The starting design was a nanobody directed at ribosomal protein L11 methyltransferase from a termite gut metagenome, possibly just one domain of it.

Target sequence: MNYLEFTFHTIPSTEIIHDVLSAVLGEVGFDSFMEHECGIKGYIPKEAFNKEAMEEALRDFPLDDVRISYIWQEAEDKDWNEEWEKNRQ

Starting nanobody: EVQLQASGGGLVQAGGSLRLSCAASGSSGRLVTMAWYRQSPGKERELVAKSQLGYSTYADSVKGRFTISNDAAKNTVDLQMNSLKPEDTAVYYCNALFLIRPGGRRGLLWVWGQGTQVTVSS

The two are predicted to dock like this:
Amino acid sequence: MNYLEFTFHTIPSTEIIHDVLSAVLGEVGFDSFMEHECGIKGYIPKEAFNKEAMEEALRDFPLDDVRISYIWQEAEDKDWNEEWEKNRQ
Amino acid sequence: EVQLQASGGGLVQAGGSLRLSCAASGSSGRLVTMAWYRQSPGKERELVAKSQLGYSTYADSVKGRFTISNDAAKNTVDLQMNSLKPEDTAVYYCNALFLIRPGGRRGLLWVWGQGTQVTVSS
């Protein structure tokens, strides 16, 4: 299954903010998360990804004064084989 | 089974004070936000005050007159309403956001309490 990997950063960066973020992202189709310095990584199948839905959920984030930023890439090339596949799209 | 119970409403003359209380029972998660909303007939429900992660915020129309606070002795989140005006007349509702773990995954649960009527006579 083809996944997108998002790296989310939050300001401020606290365990409770990261936990709330993972709950919000789960509602829009993210199905796994990893701890990351100053944020979390989230994973979503490409066919489930809806950018508008994700960005609306982030705009409606239930905690005040939390800034969330992210970058993303295709995760499948990273997860399957270090020997044959380079980290690429 | 988290339930919220709002209480403390009543009839008061303009310039008077009331204290509303909101108590949570049956909690199975971590309380993240507690808020007070109000609704007058024919109008949309509006945010009055919110307590979130130790910080409080207020609607402009109530700043300086209303104070949200914890009452540790009663395990409630209270709304102290001073210098009440007829335009504060409404049903007041408390609302909370809990962080829960259904099946080990993180989730959010919004819970609403029943309303309590506040009537401010001129």
């Amino acid at each position: 299954m083809n996944y997108l990997e998002f790296t989310f950063h939050t300001i401020p960066s606290t365990e409770i903010i990261h936990d709330v973020l993972s709950a919000v992202l789960g509602e829009v189709g993210f199905d796994s998360f990893m701890e990351h310095e100053c944020g979390i990584k989230g994973y979503i199948p490409k066919e489930a990804f809806n950018k508008e839905a994700m960005e609306e959920a982030l705009r409606d984030f239930p905690l005040d004064d939390v800034r969330i930023s992210y970058i993303w890439q295709e995760a499948e090339d990273k997860d399957w084989n270090e020997e044959w596949e380079k980290n690429r799209q | 089974e988290v339930q919220l119970q709002a209480s403390g409403g009543g009839l008061v003359q303009a310039g008077g004070s009331l204290r509303l209380s909101c108590a949570a029972s049956g909690s199975s998660g971590r309380l993240v936000t507690m808020a007070w909303y109000r609704q007058s007939p024919g109008k949309e429900r509006e945010l009055v005050a919110k307590s979130q992660l130790g910080y409080s915020t207020y609607a402009d129309s109530v700043k300086g007159r209303f104070t949200i606070s914890n009452d540790a002795a009663k395990n409630t989140v209270d709304l102290q309403m001073n210098s009440l005006k007829p335009e504060d007349t409404a049903v007041y509702y408390c609302n909370a956001l809990f962080l829960i773990r259904p099946g080990g995954r993180r989730g959010l649960l919004w819970v609403w309490g029943q309303g309590t009527q506040v009537t401010v006579s001129s």

Numbering runs sequentially along each chain, not by an antibody scheme. The structures and binding effects described here, however plausible, are only predictions, computed rather than measured.

The nanobody straddled a helix and a loop of the target. Along the helix, binder R30 lay against I16, L99 against D19, and L108 against V20 and A23, while R106 covered A23 and formed a salt bridge with D19. At the loop, binder L97 met P62, K50 paired with D64, and Q52 rested on L63 while hydrogen-bonding to the backbone of P62 and D64. Binder L53 spanned both regions, touching I16 and L63. Each candidate was built on the best design so far, the incumbent.

Where L to V at position 99 was introduced, predicted affinity slipped. The shorter CDR3 side chain met target V20 instead of D19. Binder R30 gained a salt bridge to D19, but L108 left V20 and R105 lost its backbone hydrogen bond to target D31, perhaps a poor trade.

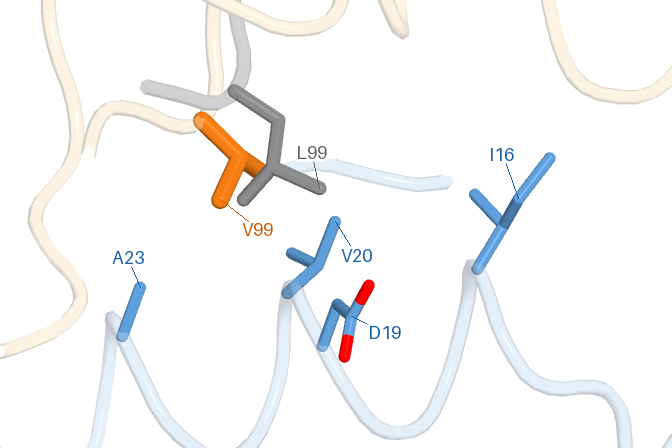
L to V at position 99 near target I16, D19, V20 and A23, with the old side chain gray, the new orange and target residues blue. Each close-up shows one of several predicted models, with close polar atoms joined by dashes; the discussion ignores those that don't recur across predictions.

Against the incumbent, T to A at position 57 with L to W at position 108 was predicted to lose on binding. Position 57 made no lasting contact either way. W108 left target V20 and A23 for a surface including H18, S22 and F33, in a different pose. The original site may have been too tight for tryptophan.

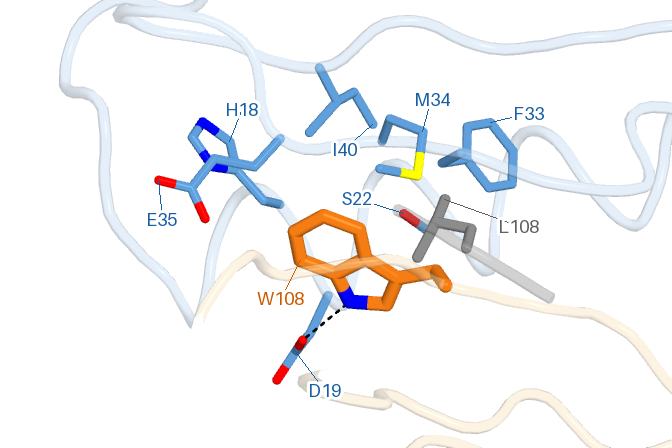
L to W at position 108 near target H18, D19, S22 and F33, with the old binder laid onto the new pose.

When S to T at position 28 and Y to V at position 55 were applied, modelled binding strengthened, and this candidate became the incumbent. Neither position, in CDR1 and CDR2 respectively, steadily touched the target before or after, so contacts did not explain the gain.

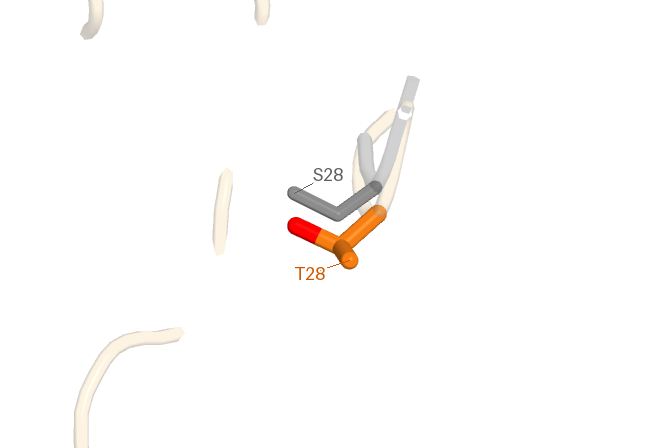
S to T at position 28, with no target residue close enough to draw.

Where K to I at position 50 was made, computed affinity fell sharply. Uncharged isoleucine gave up the CDR2 salt bridge to target D64. New packing elsewhere, of binder V32 on L63 and binder L53 on I17, apparently could not replace that charge pair.

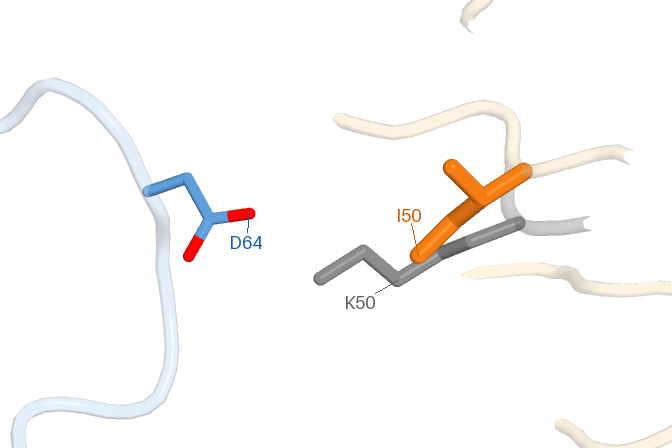
K to I at position 50 beside target D64.

Against the incumbent, Q to T at position 52 with L to F at position 108 lost heavily on predicted binding. No reliable pose emerged. Threonine may have been too short for glutamine's hydrogen bonds to the target loop, or phenylalanine too bulky for target V20 and A23.

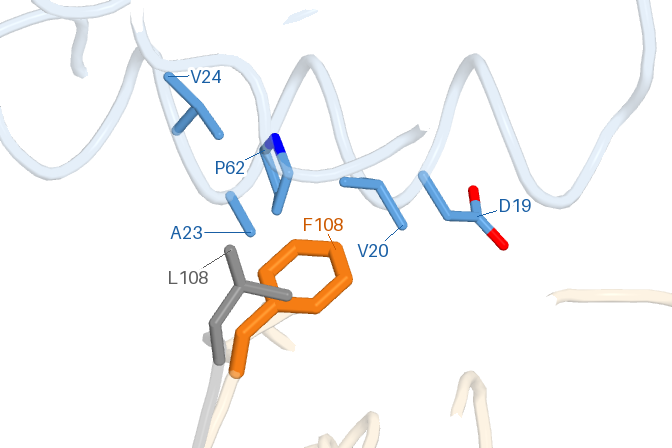
L to F at position 108, laid onto the earlier pose near target V20, A23 and V24.

When K to R at position 50 and L to R at position 53 were applied, the modelled hold on the target weakened. The pose changed: R50 lacked the bridge to target D64 despite its positive charge, and R53 lay against S22 instead of I16 and L63. That hydrophobic pair plausibly disfavored a charged neighbor, though either replacement could have been responsible.

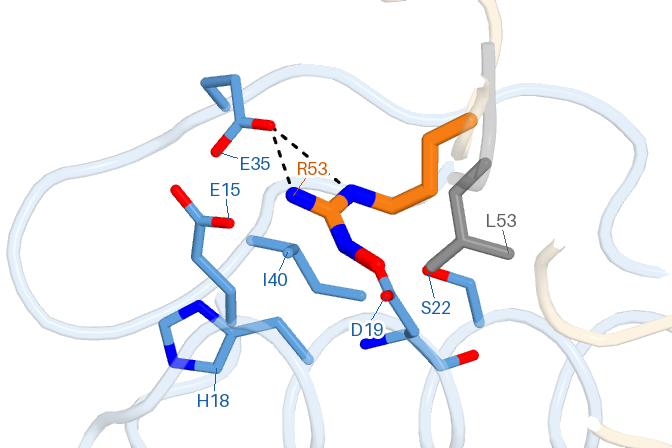
L to R at position 53 near target H18, D19 and S22, with the old binder laid onto the new pose.

Where G to L at position 107 joined L to V at position 108, predicted affinity declined. L107 only grazed target A23 and E27, while V108 kept V20 but lost A23, suggesting that valine lacked leucine's reach.

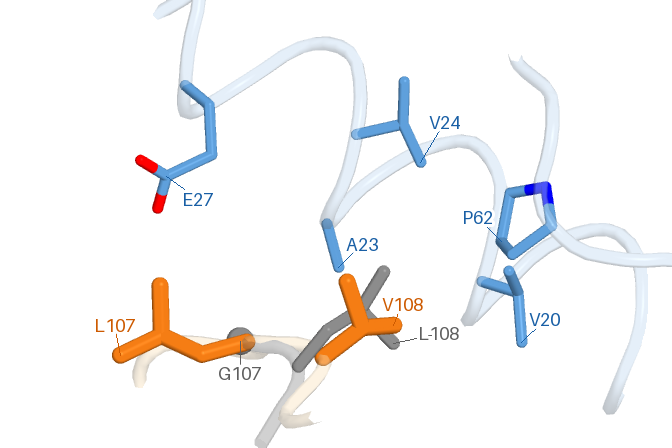
G to L at position 107 and L to V at position 108 near target V20, A23 and E27.

Against the incumbent, L to T at position 97 was computed to lose by a wide margin. The CDR3 contact with target P62 disappeared and the pose changed. A small polar side chain was probably a poor substitute for leucine against proline's nonpolar ring.

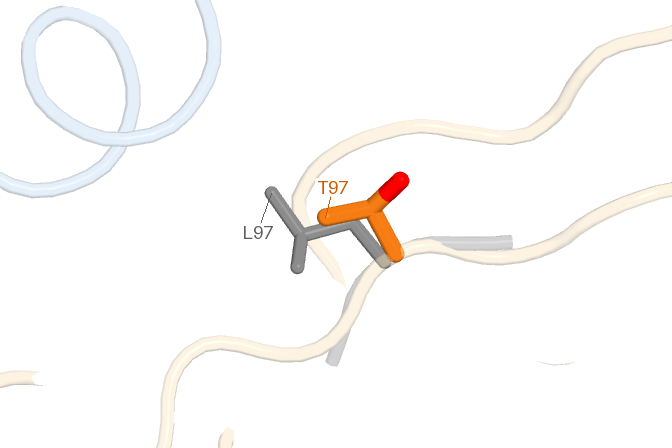
L to T at position 97, with the old binder laid onto the new pose and no target residue near enough to draw.

When L to D at position 53 was applied, predicted binding weakened. Leucine had nestled against target I16 and L63, whereas aspartate merely brushed T14 and I16, and binder Q52 lost its hydrogen bond to P62. A carboxylate, costly to strip of water, likely suited this greasy patch poorly.

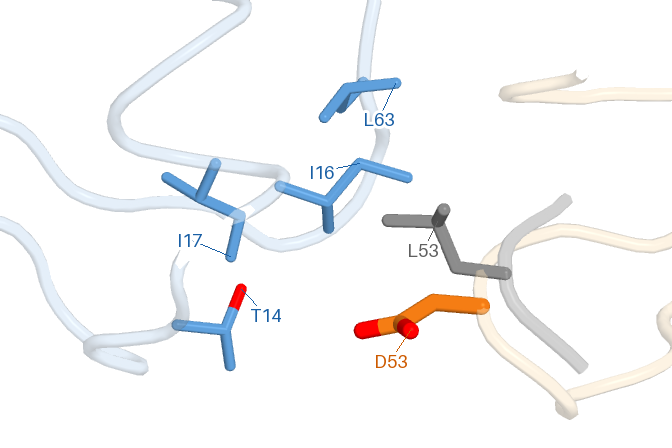
L to D at position 53 near target T14, I16, I17 and L63.

Where V to G at position 32 was made, expected affinity dropped steeply. In the incumbent this CDR1 valine lay against target V20, and without it no dependable pose was found. Glycine may have both removed hydrophobic packing and loosened the binder's loop.

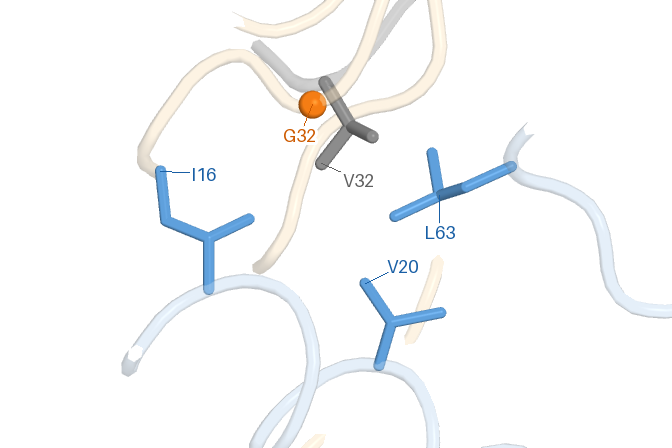
V to G at position 32 near target I16, V20 and L63.

Against the incumbent, R to N at position 30 with L to F at position 53 lost badly on modelled binding. N30 let go of target I16, while F53 kept I16 and L63 and added I17. Losing arginine's long, flexible packing surface may have mattered, or the ring may have fitted awkwardly despite its wider contact.

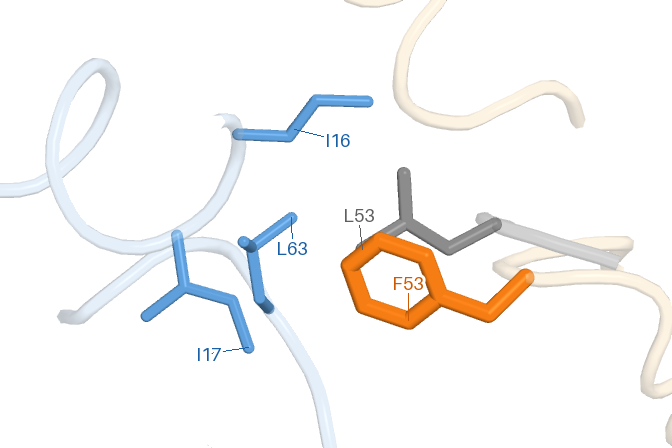
L to F at position 53 near target I16, I17 and L63.

When R to H at position 106 was applied, predicted binding strengthened, and the replacement was carried forward. Histidine still covered target D19 and A23, exchanging the salt bridge to D19 for a hydrogen bond. A compact polar ring perhaps fitted the helix surface better than a long, mobile arginine.

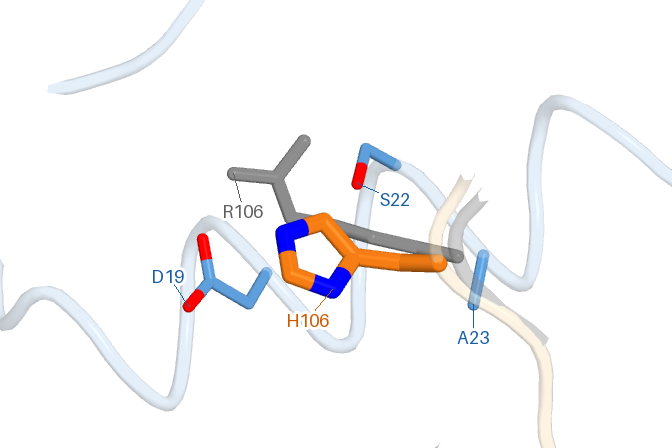
R to H at position 106 near target D19, S22 and A23.

Where T to I at position 33 accompanied G to F at position 107, computed affinity climbed, and both entered the incumbent. I33 reached target L63, where threonine had made no lasting contact, while F107 only skimmed A23 and E27. Binder V32 and R105 gained packing on the helix, although L53 left target L63 and Q52 lost its bond to P62. The new hydrophobic pairing was a plausible cause, but neither replacement was tested alone.

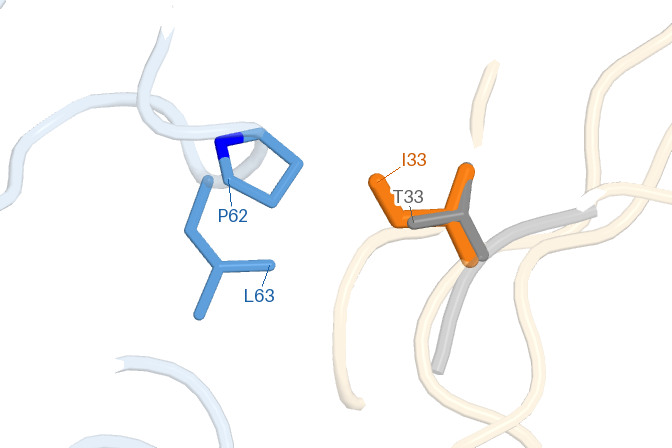
T to I at position 33 near target P62 and L63.

Against the incumbent, L to Q at position 109 with W to D at position 110 tied on predicted binding and was not kept. Position 109 had no stable contact either way, and W110 had only brushed target P62, so there was probably little to lose.

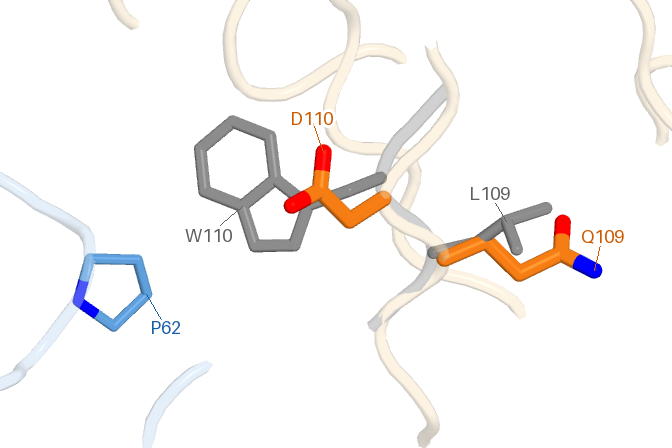
L to Q at position 109 and W to D at position 110, with target P62.

When Q to M at position 52 and F to Y at position 107 were applied, modelled binding weakened greatly, leaving no trustworthy pose. Methionine cannot donate the hydrogen bond that glutamine made to the backbone of target D64. That seemed a likelier cause than a hydroxyl at peripheral position 107, though the two were not separated.

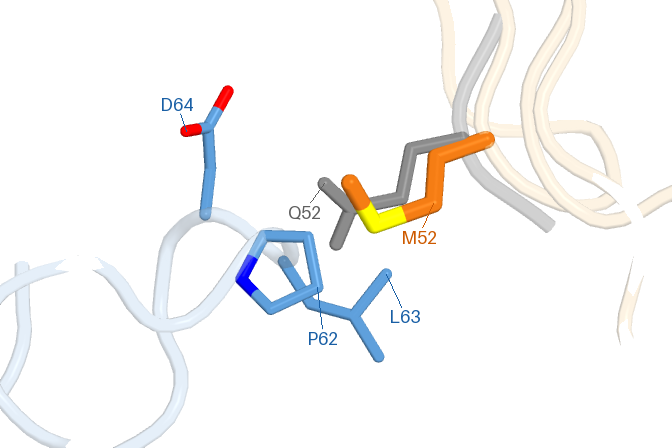
Q to M at position 52, laid onto the earlier pose near target P62, L63 and D64.

Where L to R at position 99 came with F to M at position 107, predicted affinity plunged. The binder could not be placed with confidence. L99 had lain against target D19 and V20, and a long charged side chain may have fitted poorly there despite the nearby acid. The part played by M107 remained unknown.

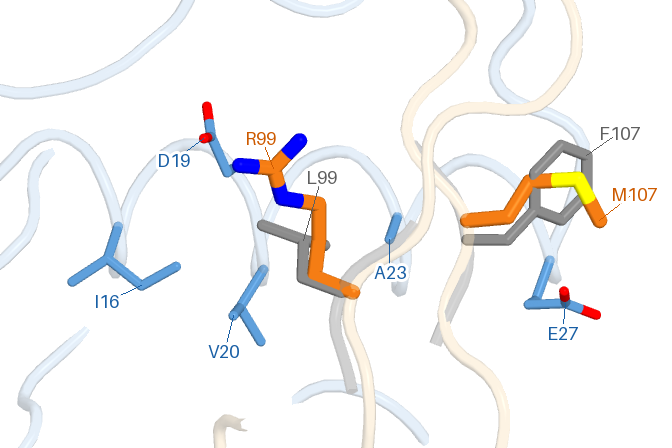
L to R at position 99 and F to M at position 107 near target D19, V20, A23 and E27.

Against the incumbent, L to Q at position 109 alone was computed to tie on binding and was not adopted. Neither side chain engaged the target steadily. This suggested that the aspartate paired with it earlier had been roughly neutral too.

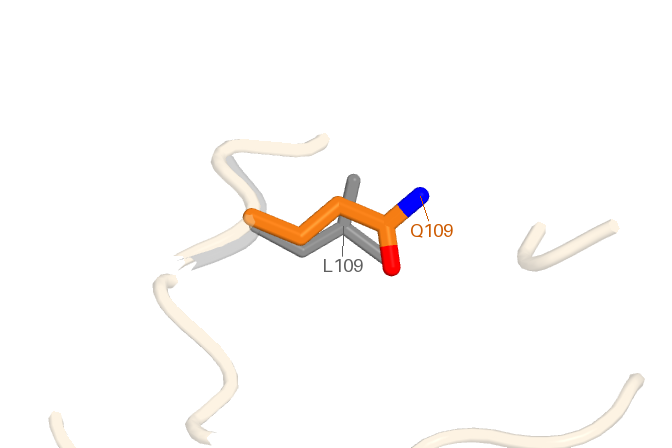
L to Q at position 109, with no target residue within drawing range.

When L to E at position 108 was applied, the predicted grip on the target weakened severely. Leucine's packing against target V20 and A23 gave way to glancing contacts, although binder I33 and W110 settled onto P62. This nonpolar helix face probably offered nothing to offset burying a charge.

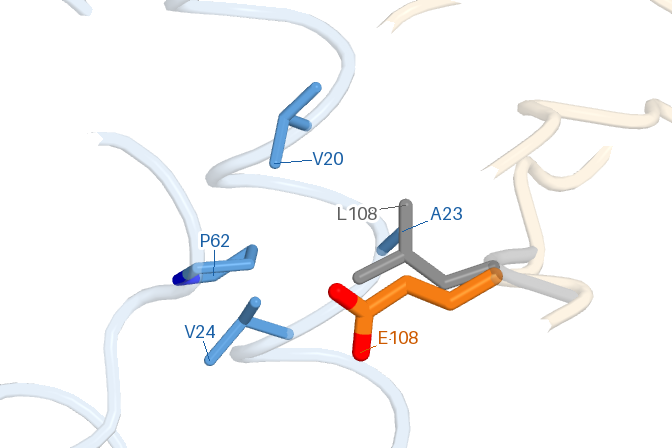
L to E at position 108 near target V20, A23, V24 and P62.

The best design overall carried T28, I33, V55, H106 and F107. It was predicted to bind far better than the start, with a confidently modelled interface.

Final nanobody: EVQLQASGGGLVQAGGSLRLSCAASGSTGRLVIMAWYRQSPGKERELVAKSQLGVSTYADSVKGRFTISNDAAKNTVDLQMNSLKPEDTAVYYCNALFLIRPGGRHFLLWVWGQGTQVTVSS

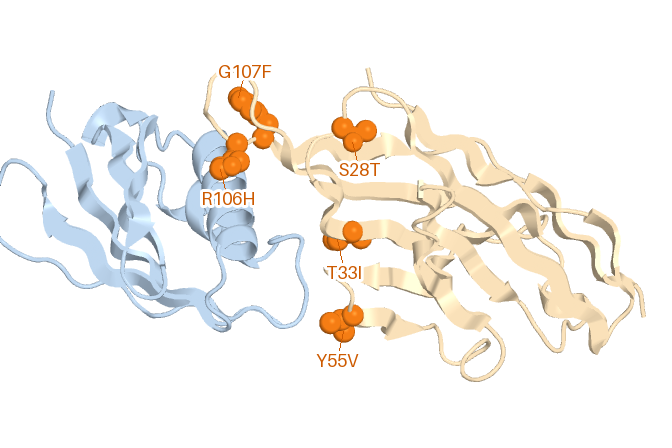
The final complex, with the target pale blue, the binder pale orange and side chains that differ from the start as orange spheres.

The predictions favored hydrophobic coverage of the target's helix and loop, with polar partners for its aspartates. At the loop, that meant binder K50 pairing with D64, Q52 bonding to the backbone and L97 lying on P62, with I33 on L63 a possible further help. At the helix, it meant binder V32, L99 and L108 around V20, L53 and R30 on I16, and histidine in preference to arginine at position 106, over D19 and A23. Binder positions 109 and 110 tolerated polar residues. The changes to avoid, by these predictions, were giving up K50, shrinking the side chains at 32, 97 or 99, and placing acids at 53 or 108. On the weaker evidence of paired replacements, they also favored keeping glutamine at 52 and a side chain of leucine's size at 108.